# Fitting a nanobody to a pyridoxamine 5'-phosphate oxidase family protein

A histidine near the end of a helix, with an arginine beside it, marks the binding site on this target, a pyridoxamine 5'-phosphate oxidase family protein from Gemmatimonadota. The site also takes in a second helix, a strand and nearby loops. The binder is a 125-residue nanobody.

Target sequence, possibly one domain of the protein: MATPRPVFRELSTDECITLLHRHNVGRMAISHRDRIELVPIHYVYDDGWLYGRTAVGTKIEMVSHNRWVAFEVDEVRDVFDWASVVVKGGLYLLRKDGSAQEKAVYDKGVSLVRTIIPEALTPDDPVPERALLFRIHADELSGRAASPGS

Starting nanobody: EVQLQASGGGFVQPGGSLRLSCAASGYPISYLNIGWFRQAPGKEREFVSAIFRGPKDETYYADSVKGRFTISRDNSKNTVYLQMNSLRAEDTATYYCAPVAGYNGMYDPSNYAYWGQGTQVTVSS

The predicted pose of the binder on its target:
Amino acid sequence: MATPRPVFRELSTDECITLLHRHNVGRMAISHRDRIELVPIHYVYDDGWLYGRTAVGTKIEMVSHNRWVAFEVDEVRDVFDWASVVVKGGLYLLRKDGSAQEKAVYDKGVSLVRTIIPEALTPDDPVPERALLFRIHADELSGRAASPGS
Amino acid sequence: EVQLQASGGGFVQPGGSLRLSCAASGYPISYLNIGWFRQAPGKEREFVSAIFRGPKDETYYADSVKGRFTISRDNSKNTVYLQMNSLRAEDTATYYCAPVAGYNGMYDPSNYAYWGQGTQVTVSS
Repeated sequence: MATPRPVFRELSTDECITLLHRHNVGRMAISHRDRIELVPIHYVYDDGWLYGRTAVGTKIEMVSHNRWVAFEVDEVRDVFDWASVVVKGGLYLLRKDGSAQEKAVYDKGVSLVRTIIPEALTPDDPVPERALLFRIHADELSGRAASPGS
Repeated sequence: EVQLQASGGGFVQPGGSLRLSCAASGYPISYLNIGWFRQAPGKEREFVSAIFRGPKDETYYADSVKGRFTISRDNSKNTVYLQMNSLRAEDTATYYCAPVAGYNGMYDPSNYAYWGQGTQVTVSS
């Protein structure tokens, strides 16, 4: 019995955005000089931006030197049944105490993160050390998928 | 905290139609993926339908309701609708709507921590 050859294809922009909306965990790559950090991040995609949060530490130091990051989200069922989207763009920390515009973006980020973690940034926060909100501009979107032959 | 209110239930004869509403108060429905679940007396809560955000709303249906139920979103009314046609006695249940964090595990009611008030649908002659 012959299994048809797997099919590999590029995702359209709309398919990339659909996959970003469908999931809530991705992997963020940050670089500075010869150092690369790759970390899992809870996120929410909205209107060209990935909103997330992190703790103070090495990741924030690296971003202060190089804000260009990559972020990957995937959906894997089997060796030849998956989809993956890579987002590349600048990471910006959100300021609670900035201008009116900056505060509005911060409040939106809190609202979005709370759609997946209702207790985020409250006294009942399950991960209170992740107190720094950020967003990543989706300057570049690319996606690939594999599917089993029919 | 997101507050969702299901409404629009009632009594209907077999073969009839009913439209349920899931309204978000004080919160943009456009931020949310929304799922419908139902629980008949003496039975486990079960997945009915879901609608995900995106350029095209991605929709999902339990096999038992495919072709009869249609989920839709109206952002201008801040509401998700479940149009139920060709209703049967086995559709009798309390219907609930809830935010869906993501595709993985969306079918399993045990992955949901919070349920609002439901709306009763009774299909009987």

That histidine is the target's His21. Residues are numbered sequentially along each chain, not by an antibody scheme. All structures, and whether each change helps or hurts binding, come from computation that no measurement has confirmed. Every swap is in the nanobody, and each variant is built on and compared with the best design so far.

## 1. Leu32 to Tyr

Q: Leu32, in CDR1, rests against the target's Thr115. What happens when it becomes Tyr?

A: The result is a predicted gain, and Tyr32 is carried forward. It also rests on Thr115, while the binder's Tyr27 gives up its contact there and its hydrogen bond to the target's Ser111 backbone. The broad ring may cover the threonine well enough to outweigh that.

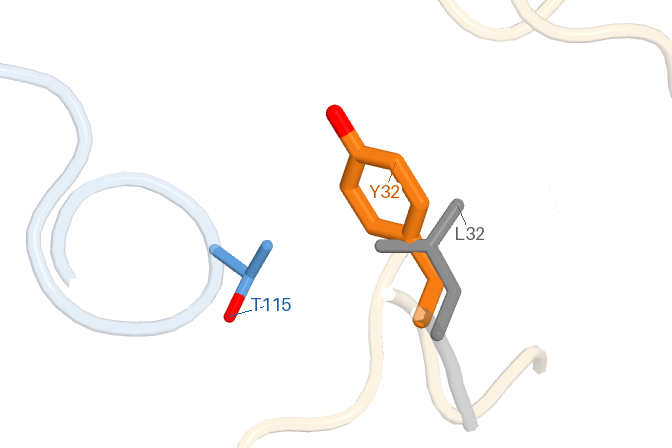
Leu32 to Tyr beside Thr115, with the old side chain gray, the new one orange and the target's residues blue. Dashes in these pictures mark polar contacts in a single prediction; only those that persist from model to model count as bonds in the text.

## 2. Asn104 to Val

Q: Asn104, in CDR3, only grazes the target's His23. How does Val fare there?

A: It brings a large predicted loss. Val104 grazes His23 too, but the binder's Asn33 loses its hydrogen bond to the target's His21 backbone. Asparagine can adopt backbone shapes that branched valine resists, so the swap may distort the loop.

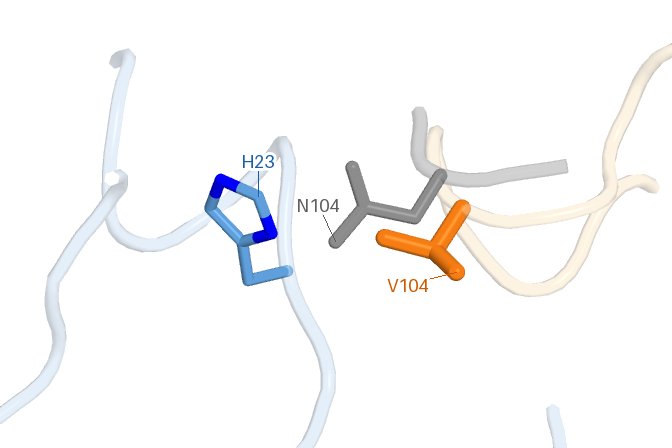
Asn104 to Val near the target's His23.

## 3. Pro99 to His and Tyr103 to Asp

Q: In CDR3, Pro99 brushes the target's Thr115, while Tyr103 lies against the target's Arg22 and shares a backbone hydrogen bond with it. What if they become His and Asp, respectively?

A: A large loss is predicted, and no reliable bound arrangement emerges. Losing proline's rigidity or replacing a ring with a small charged group could be responsible, but the effects cannot be separated.

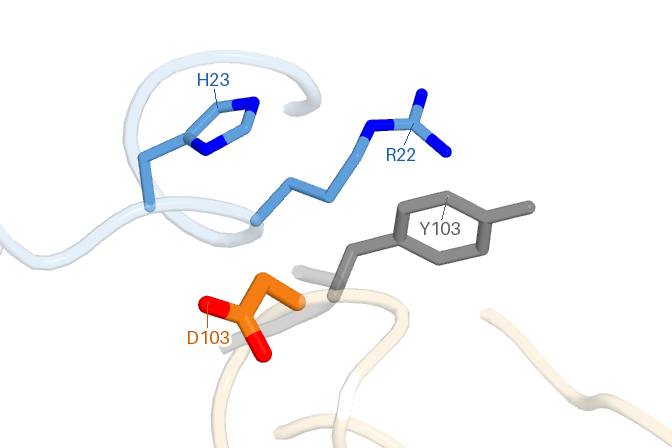
Tyr103 to Asp with the target's Arg22 and His23.

## 4. Ile34 to Val

Q: Ile34, in CDR1, makes no lasting contact with the target. What does shortening it to Val do?

A: This gives a predicted gain, and Val34 joins Tyr32 in the best design so far. Valine stays clear of the target too, so contacts do not explain the result. Packing within the nanobody may play a part.

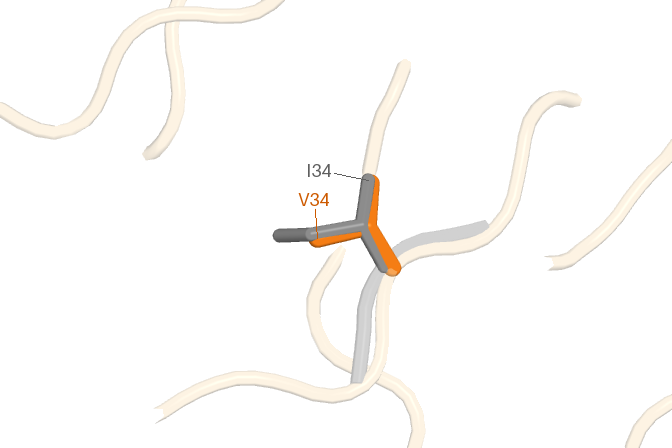
Ile34 to Val, with no target residue close enough to be drawn.

## 5. Phe52 to Trp and Gly54 to Ser

Q: In CDR2, Phe52 leans on the target's Arg22 and Gly54 skims its His21. How do Trp52 and Ser54 compare?

A: Together they produce a large predicted loss. Trp52 keeps the Arg22 contact and hydrogen-bonds to the His21 backbone, and Ser54 presses against His21. The binder's Lys56 and Tyr103 find new contacts, but its Asn33 and Arg53 lose theirs with His21, and its Pro55 leaves the target's Asp14. The added bulk may crowd out existing partners.

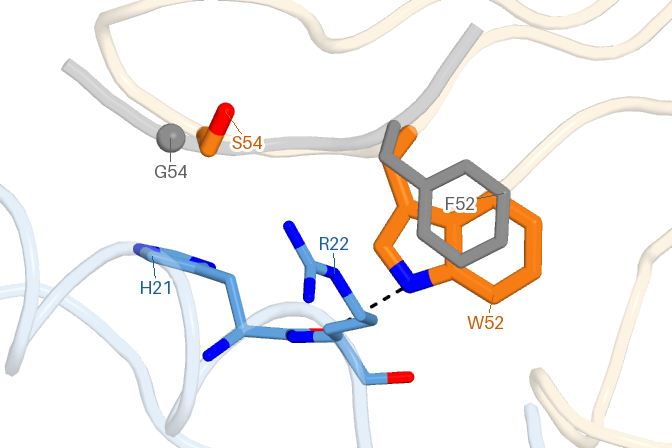
Phe52 to Trp and Gly54 to Ser beside the target's His21 and Arg22.

## 6. Arg53 to Tyr and Tyr114 to Leu

Q: Arg53, in CDR2, lies against the target's His21, hydrogen-bonds to its Tyr45 backbone and forms a salt bridge with its Asp46. The binder's Tyr114, in CDR3, covers the target's Pro118 and Glu119 and hydrogen-bonds to the latter. What follows from Tyr53 and Leu114?

A: The predicted loss is large, with no dependable pose for the complex. Tyrosine lacks arginine's charge and leucine cannot offer a side-chain hydrogen bond, so either acidic patch may have lost a needed partner.

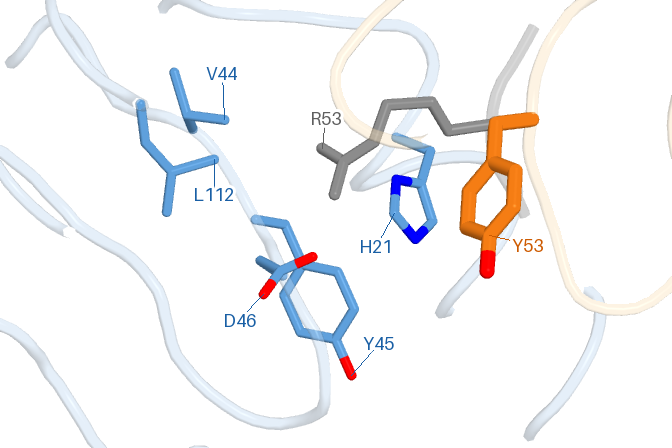
Arg53 to Tyr among the target's His21, Val44, Tyr45, Asp46 and Leu112.

## 7. Asn33 to Thr and Tyr103 to Ala

Q: Asn33, in CDR1, hydrogen-bonds to the target's His21 backbone, and Tyr103 meets its Arg22 through both packing and a backbone bond. What comes of Thr33 and Ala103?

A: The pair shows a large predicted loss. Ala103 retains both kinds of contact with Arg22, but Thr33 has no stable partner, and the binder's Pro55 leaves the target's Asp14 and Ile17. Threonine may be too short to reach His21, though the missing tyrosine ring could also matter.

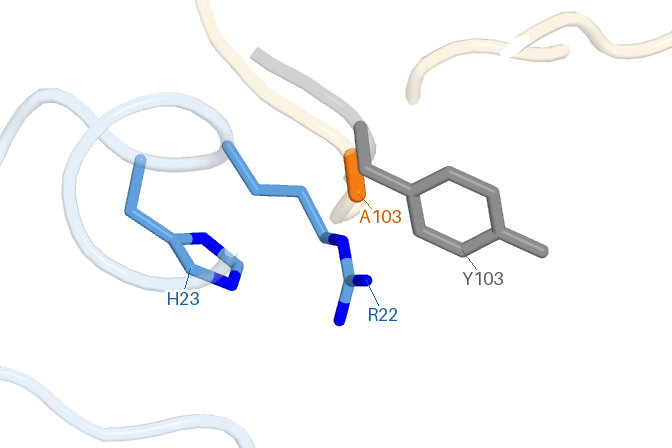
Tyr103 to Ala beside the target's Arg22 and His23.

## 8. Asn111 to Arg

Q: The binder's Asn111, in CDR3, has no steady partner on the target. What is the effect of Arg?

A: Predicted binding is essentially unchanged, and the swap is not kept. Arg111 finds no partner either, so its charge probably has little bearing on the interface.

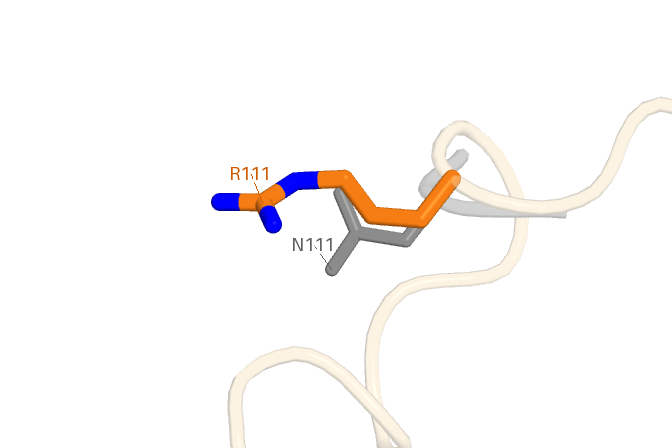
Asn111 to Arg, with no target residue near enough to show.

## 9. Pro55 to Gly and Lys56 to Asn

Q: In CDR2, Pro55 sits on the target's Asp14 and Ile17, while Lys56 has no lasting contact. How does the design respond to Gly55 and Asn56?

A: It takes a large predicted loss. Asn56 hydrogen-bonds to the target's Thr18, but Gly55 no longer holds the helix, and the binder's Asn33 loses its bond to the target's His21. Trading rigid proline for flexible glycine may loosen the loop, although neither swap is tested alone.

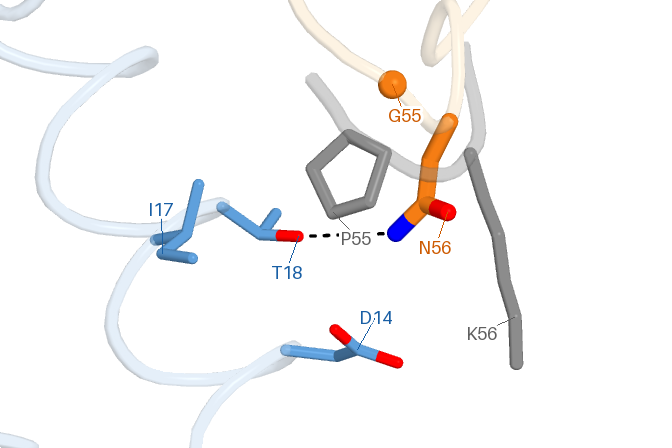
Pro55 to Gly and Lys56 to Asn facing the target's Asp14, Ile17 and Thr18.

## 10. Tyr32 to Leu

Q: Tyr32 lies on the target's Thr115. What if it returns to Leu, now with Val34 in place?

A: The reversal is a predicted loss, so Tyr32 stays. Leu32 still touches Thr115, and the binder's Tyr27 regains its contact there and its bond to the target's Ser111 backbone. As in the first variant, the ring at position 32 seems to be worth more than those contacts.

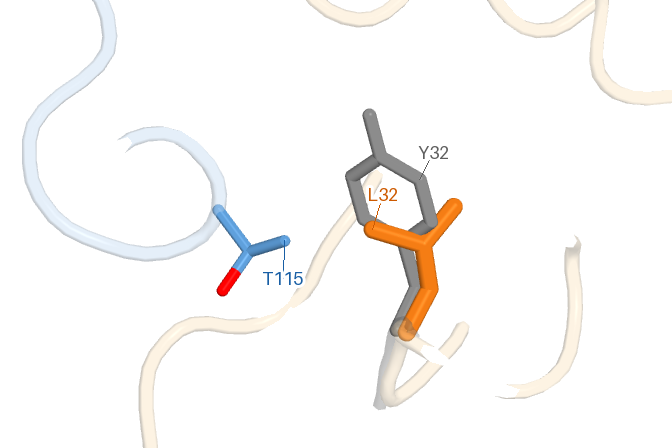
Tyr32 to Leu next to the target's Thr115.

## 11. Phe52 to Tyr

Q: Phe52 rests against the target's Arg22. What does adding a hydroxyl, to make Tyr, change?

A: A predicted loss follows. Tyr52 stays on Arg22, the backbone bond to the target's Asn24 passes from the binder's Ala101 to Gly102, and its Tyr103 picks up the target's His23. The hydroxyl may nudge CDR3 aside, suggesting little spare room around this ring.

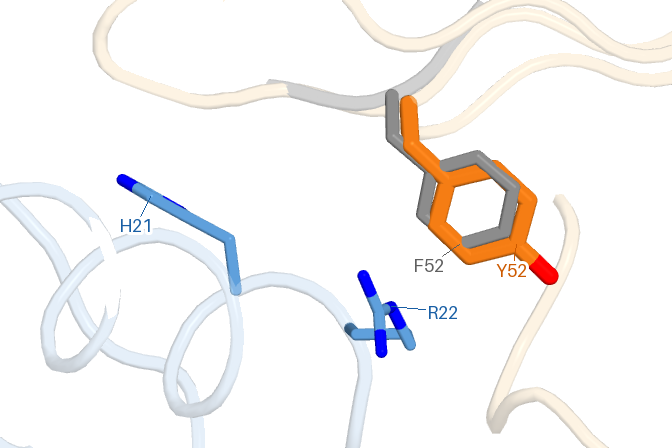
Phe52 to Tyr with the target's His21 and Arg22.

## 12. Tyr31 to Gly and Gly54 to His

Q: Tyr31, in CDR1, spreads across the target's Lys108, Ser111 and Leu112, while Gly54 only skims its His21. Where do Gly31 and His54 leave the design?

A: They leave it with a large predicted loss and no trustworthy docked structure. Gly31 removes a ring from the helix surface, while His54 adds one where space may be tight. Either could account for the result.

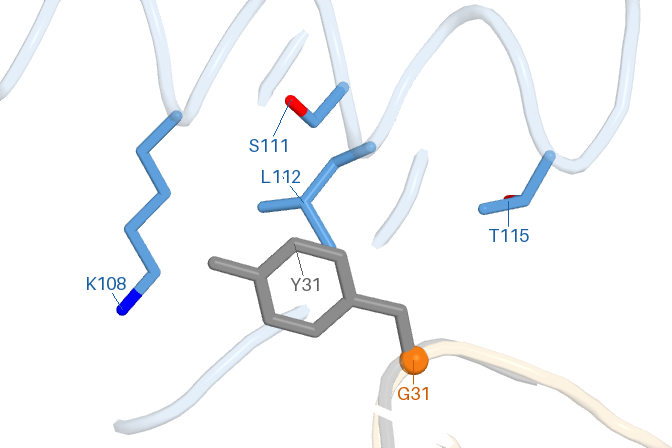
Tyr31 to Gly, laid onto the earlier design's pose, by the target's Lys108, Ser111, Leu112 and Thr115.

## 13. Tyr107 to Arg and Ala113 to Lys

Q: Neither Tyr107 nor Ala113, both in CDR3, keeps up a contact with the target. What happens with Arg107 and Lys113?

A: The outcome is a predicted gain, and both swaps are carried forward. Lys113 forms a salt bridge with the target's Glu119, while Arg107 remains unpartnered. The new charge pair is a plausible reason, but Arg107 may contribute indirectly.

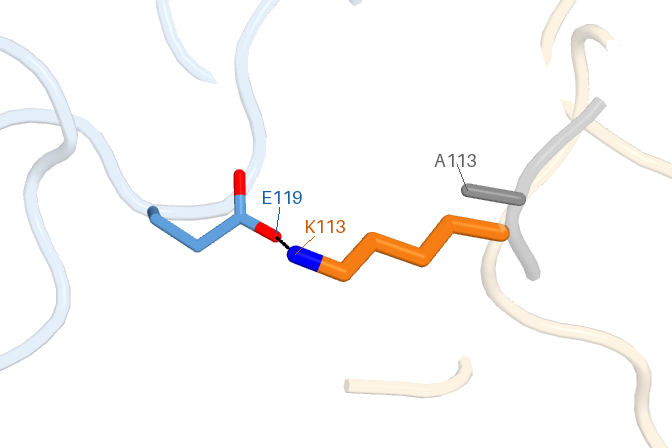
Ala113 to Lys beside the target's Glu119.

## 14. Pro55 to Arg

Q: Pro55 nestles against the target's Asp14 and Ile17. How does Arg do in its place?

A: The swap causes a large predicted loss. Arg55 forms a salt bridge with Asp14 but gives up proline's packing. The binder's Tyr27, Arg53 and Tyr103 gain contacts, while its Ala101 loses the target's Asn24 and Ile116. Proline's compact, rigid shape appears to matter more here than a matching charge.

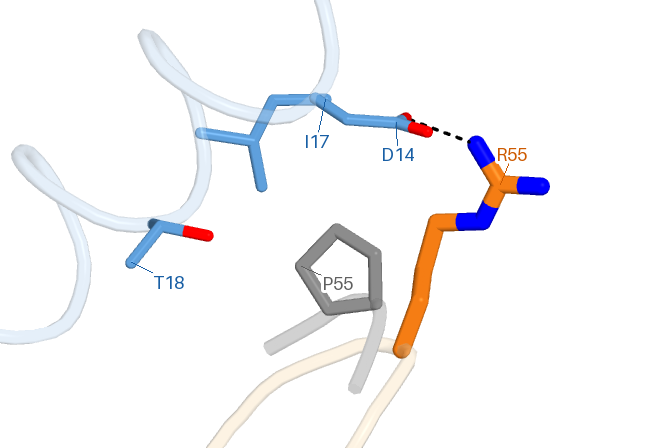
Pro55 to Arg facing the target's Asp14, Ile17 and Thr18.

## 15. Tyr31 to Glu and Arg53 to Ala

Q: Tyr31 covers the target's Lys108, Ser111 and Leu112, and Arg53 engages its His21, Tyr45 and Asp46. What results from Glu31 and Ala53?

A: Again the predicted loss is large, and the binder cannot be placed with confidence. Glutamate is probably a poor cover for greasy Leu112, and alanine cannot pair with Asp46. How much each swap costs is unknown.

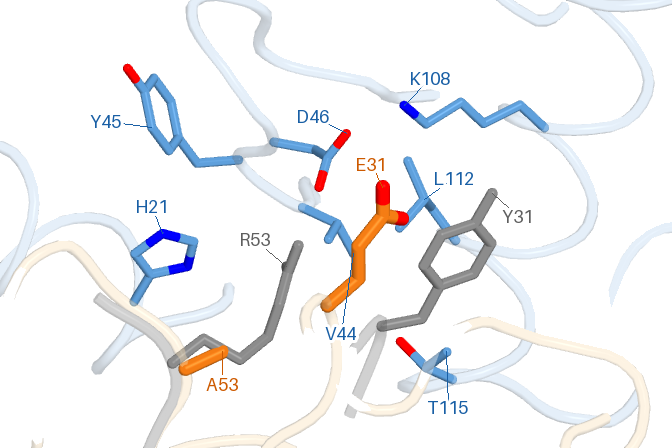
Tyr31 to Glu and Arg53 to Ala, laid onto the earlier design's pose, with target residues including His21, Asp46, Lys108 and Leu112.

## 16. Glu58 to Thr

Q: Glu58, in CDR2, forms a salt bridge with the target's Arg22 in the best design so far. What does Thr do there?

A: There is no clear predicted change, and Glu58 remains. Thr58 loses the bridge and only brushes the target's Thr18. Charge pairs exposed to water often add little, which may be the case here.

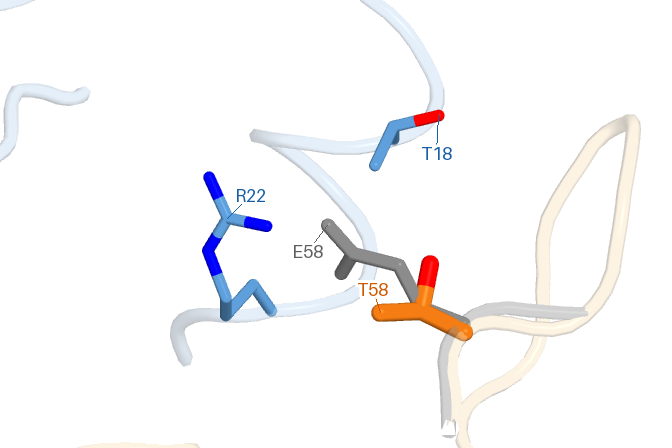
Glu58 to Thr near the target's Thr18 and Arg22.

## 17. Tyr27 to Phe and Pro55 to Gly

Q: Tyr27, in CDR1, touches the target's Ser111, and Pro55 sits on its Asp14 and Ile17. How do Phe27 and Gly55 fare?

A: A large predicted loss results. Phe27 keeps the Ser111 contact, whereas Gly55 has no steady partner. Removing proline is the likelier cause, since every variant lacking it fares badly, but the lost hydroxyl cannot be ruled out.

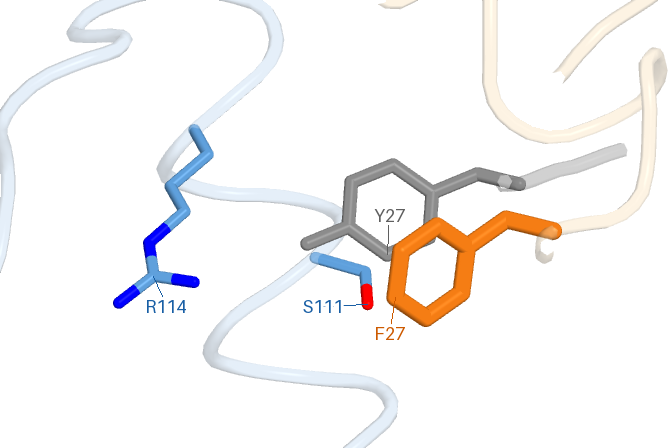
Tyr27 to Phe beside the target's Ser111 and Arg114.

## 18. Arg53 to His

Q: Arg53 lies along the target's His21, bonds to its Tyr45 backbone and pairs with its Asp46. What if it alone is swapped, for His?

A: This gives a predicted loss, so Arg53 stays. His53 still touches His21 but loses both the hydrogen bond and the salt bridge. Being shorter and mostly uncharged, it probably cannot serve the strand as arginine does.

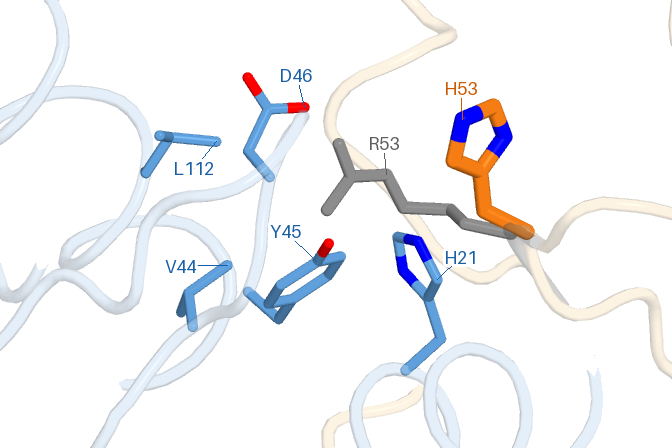
Arg53 to His among the target's His21, Val44, Tyr45, Asp46 and Leu112.

## What the target wants

The best design overall is variant 13, a large predicted gain over the start. It carries Leu32 to Tyr, Ile34 to Val, Tyr107 to Arg and Ala113 to Lys, and its interface is modelled with confidence.

Final nanobody: EVQLQASGGGFVQPGGSLRLSCAASGYPISYYNVGWFRQAPGKEREFVSAIFRGPKDETYYADSVKGRFTISRDNSKNTVYLQMNSLRAEDTATYYCAPVAGYNGMRDPSNYKYWGQGTQVTVSS

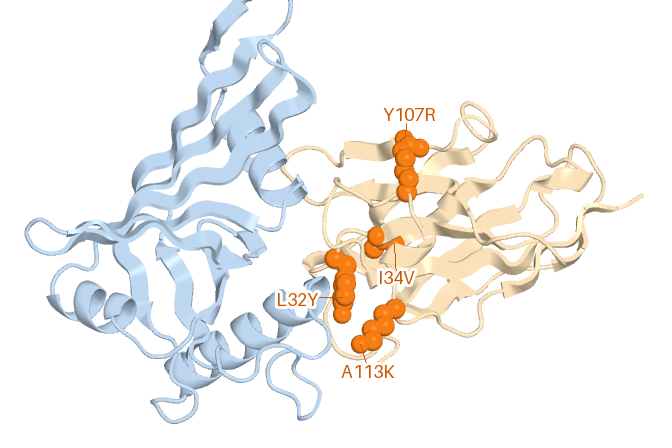
The final complex, with the target pale blue, the binder pale orange and the side chains that differ from the start as orange spheres.

Around the target's His21, the predictions favor a long, positive Arg53 reaching Asp46, a rigid Pro55 on Asp14 and Ile17, and an unadorned Phe52 ring on Arg22. Single swaps support each choice. The binder's Asn33 and Tyr103 bond to the backbone of this same stretch, though they are changed only alongside other residues.

On the target's second helix, the predictions favor Tyr32 over leucine against Thr115 and, less certainly, aromatic Tyr31 over Leu112. The target's Glu119 appears to suit the binder's positive Lys113, which arrives together with Arg107, and its hydrogen-bonding Tyr114. Val34 and Asn104 are preferred despite little or no target contact, while binder positions 58 and 111 tolerate the swaps tried.

The predictions argue against adding bulk near His21 and Arg22, shortening Arg53 or replacing Pro55, even when the swap offers a new hydrogen bond or salt bridge.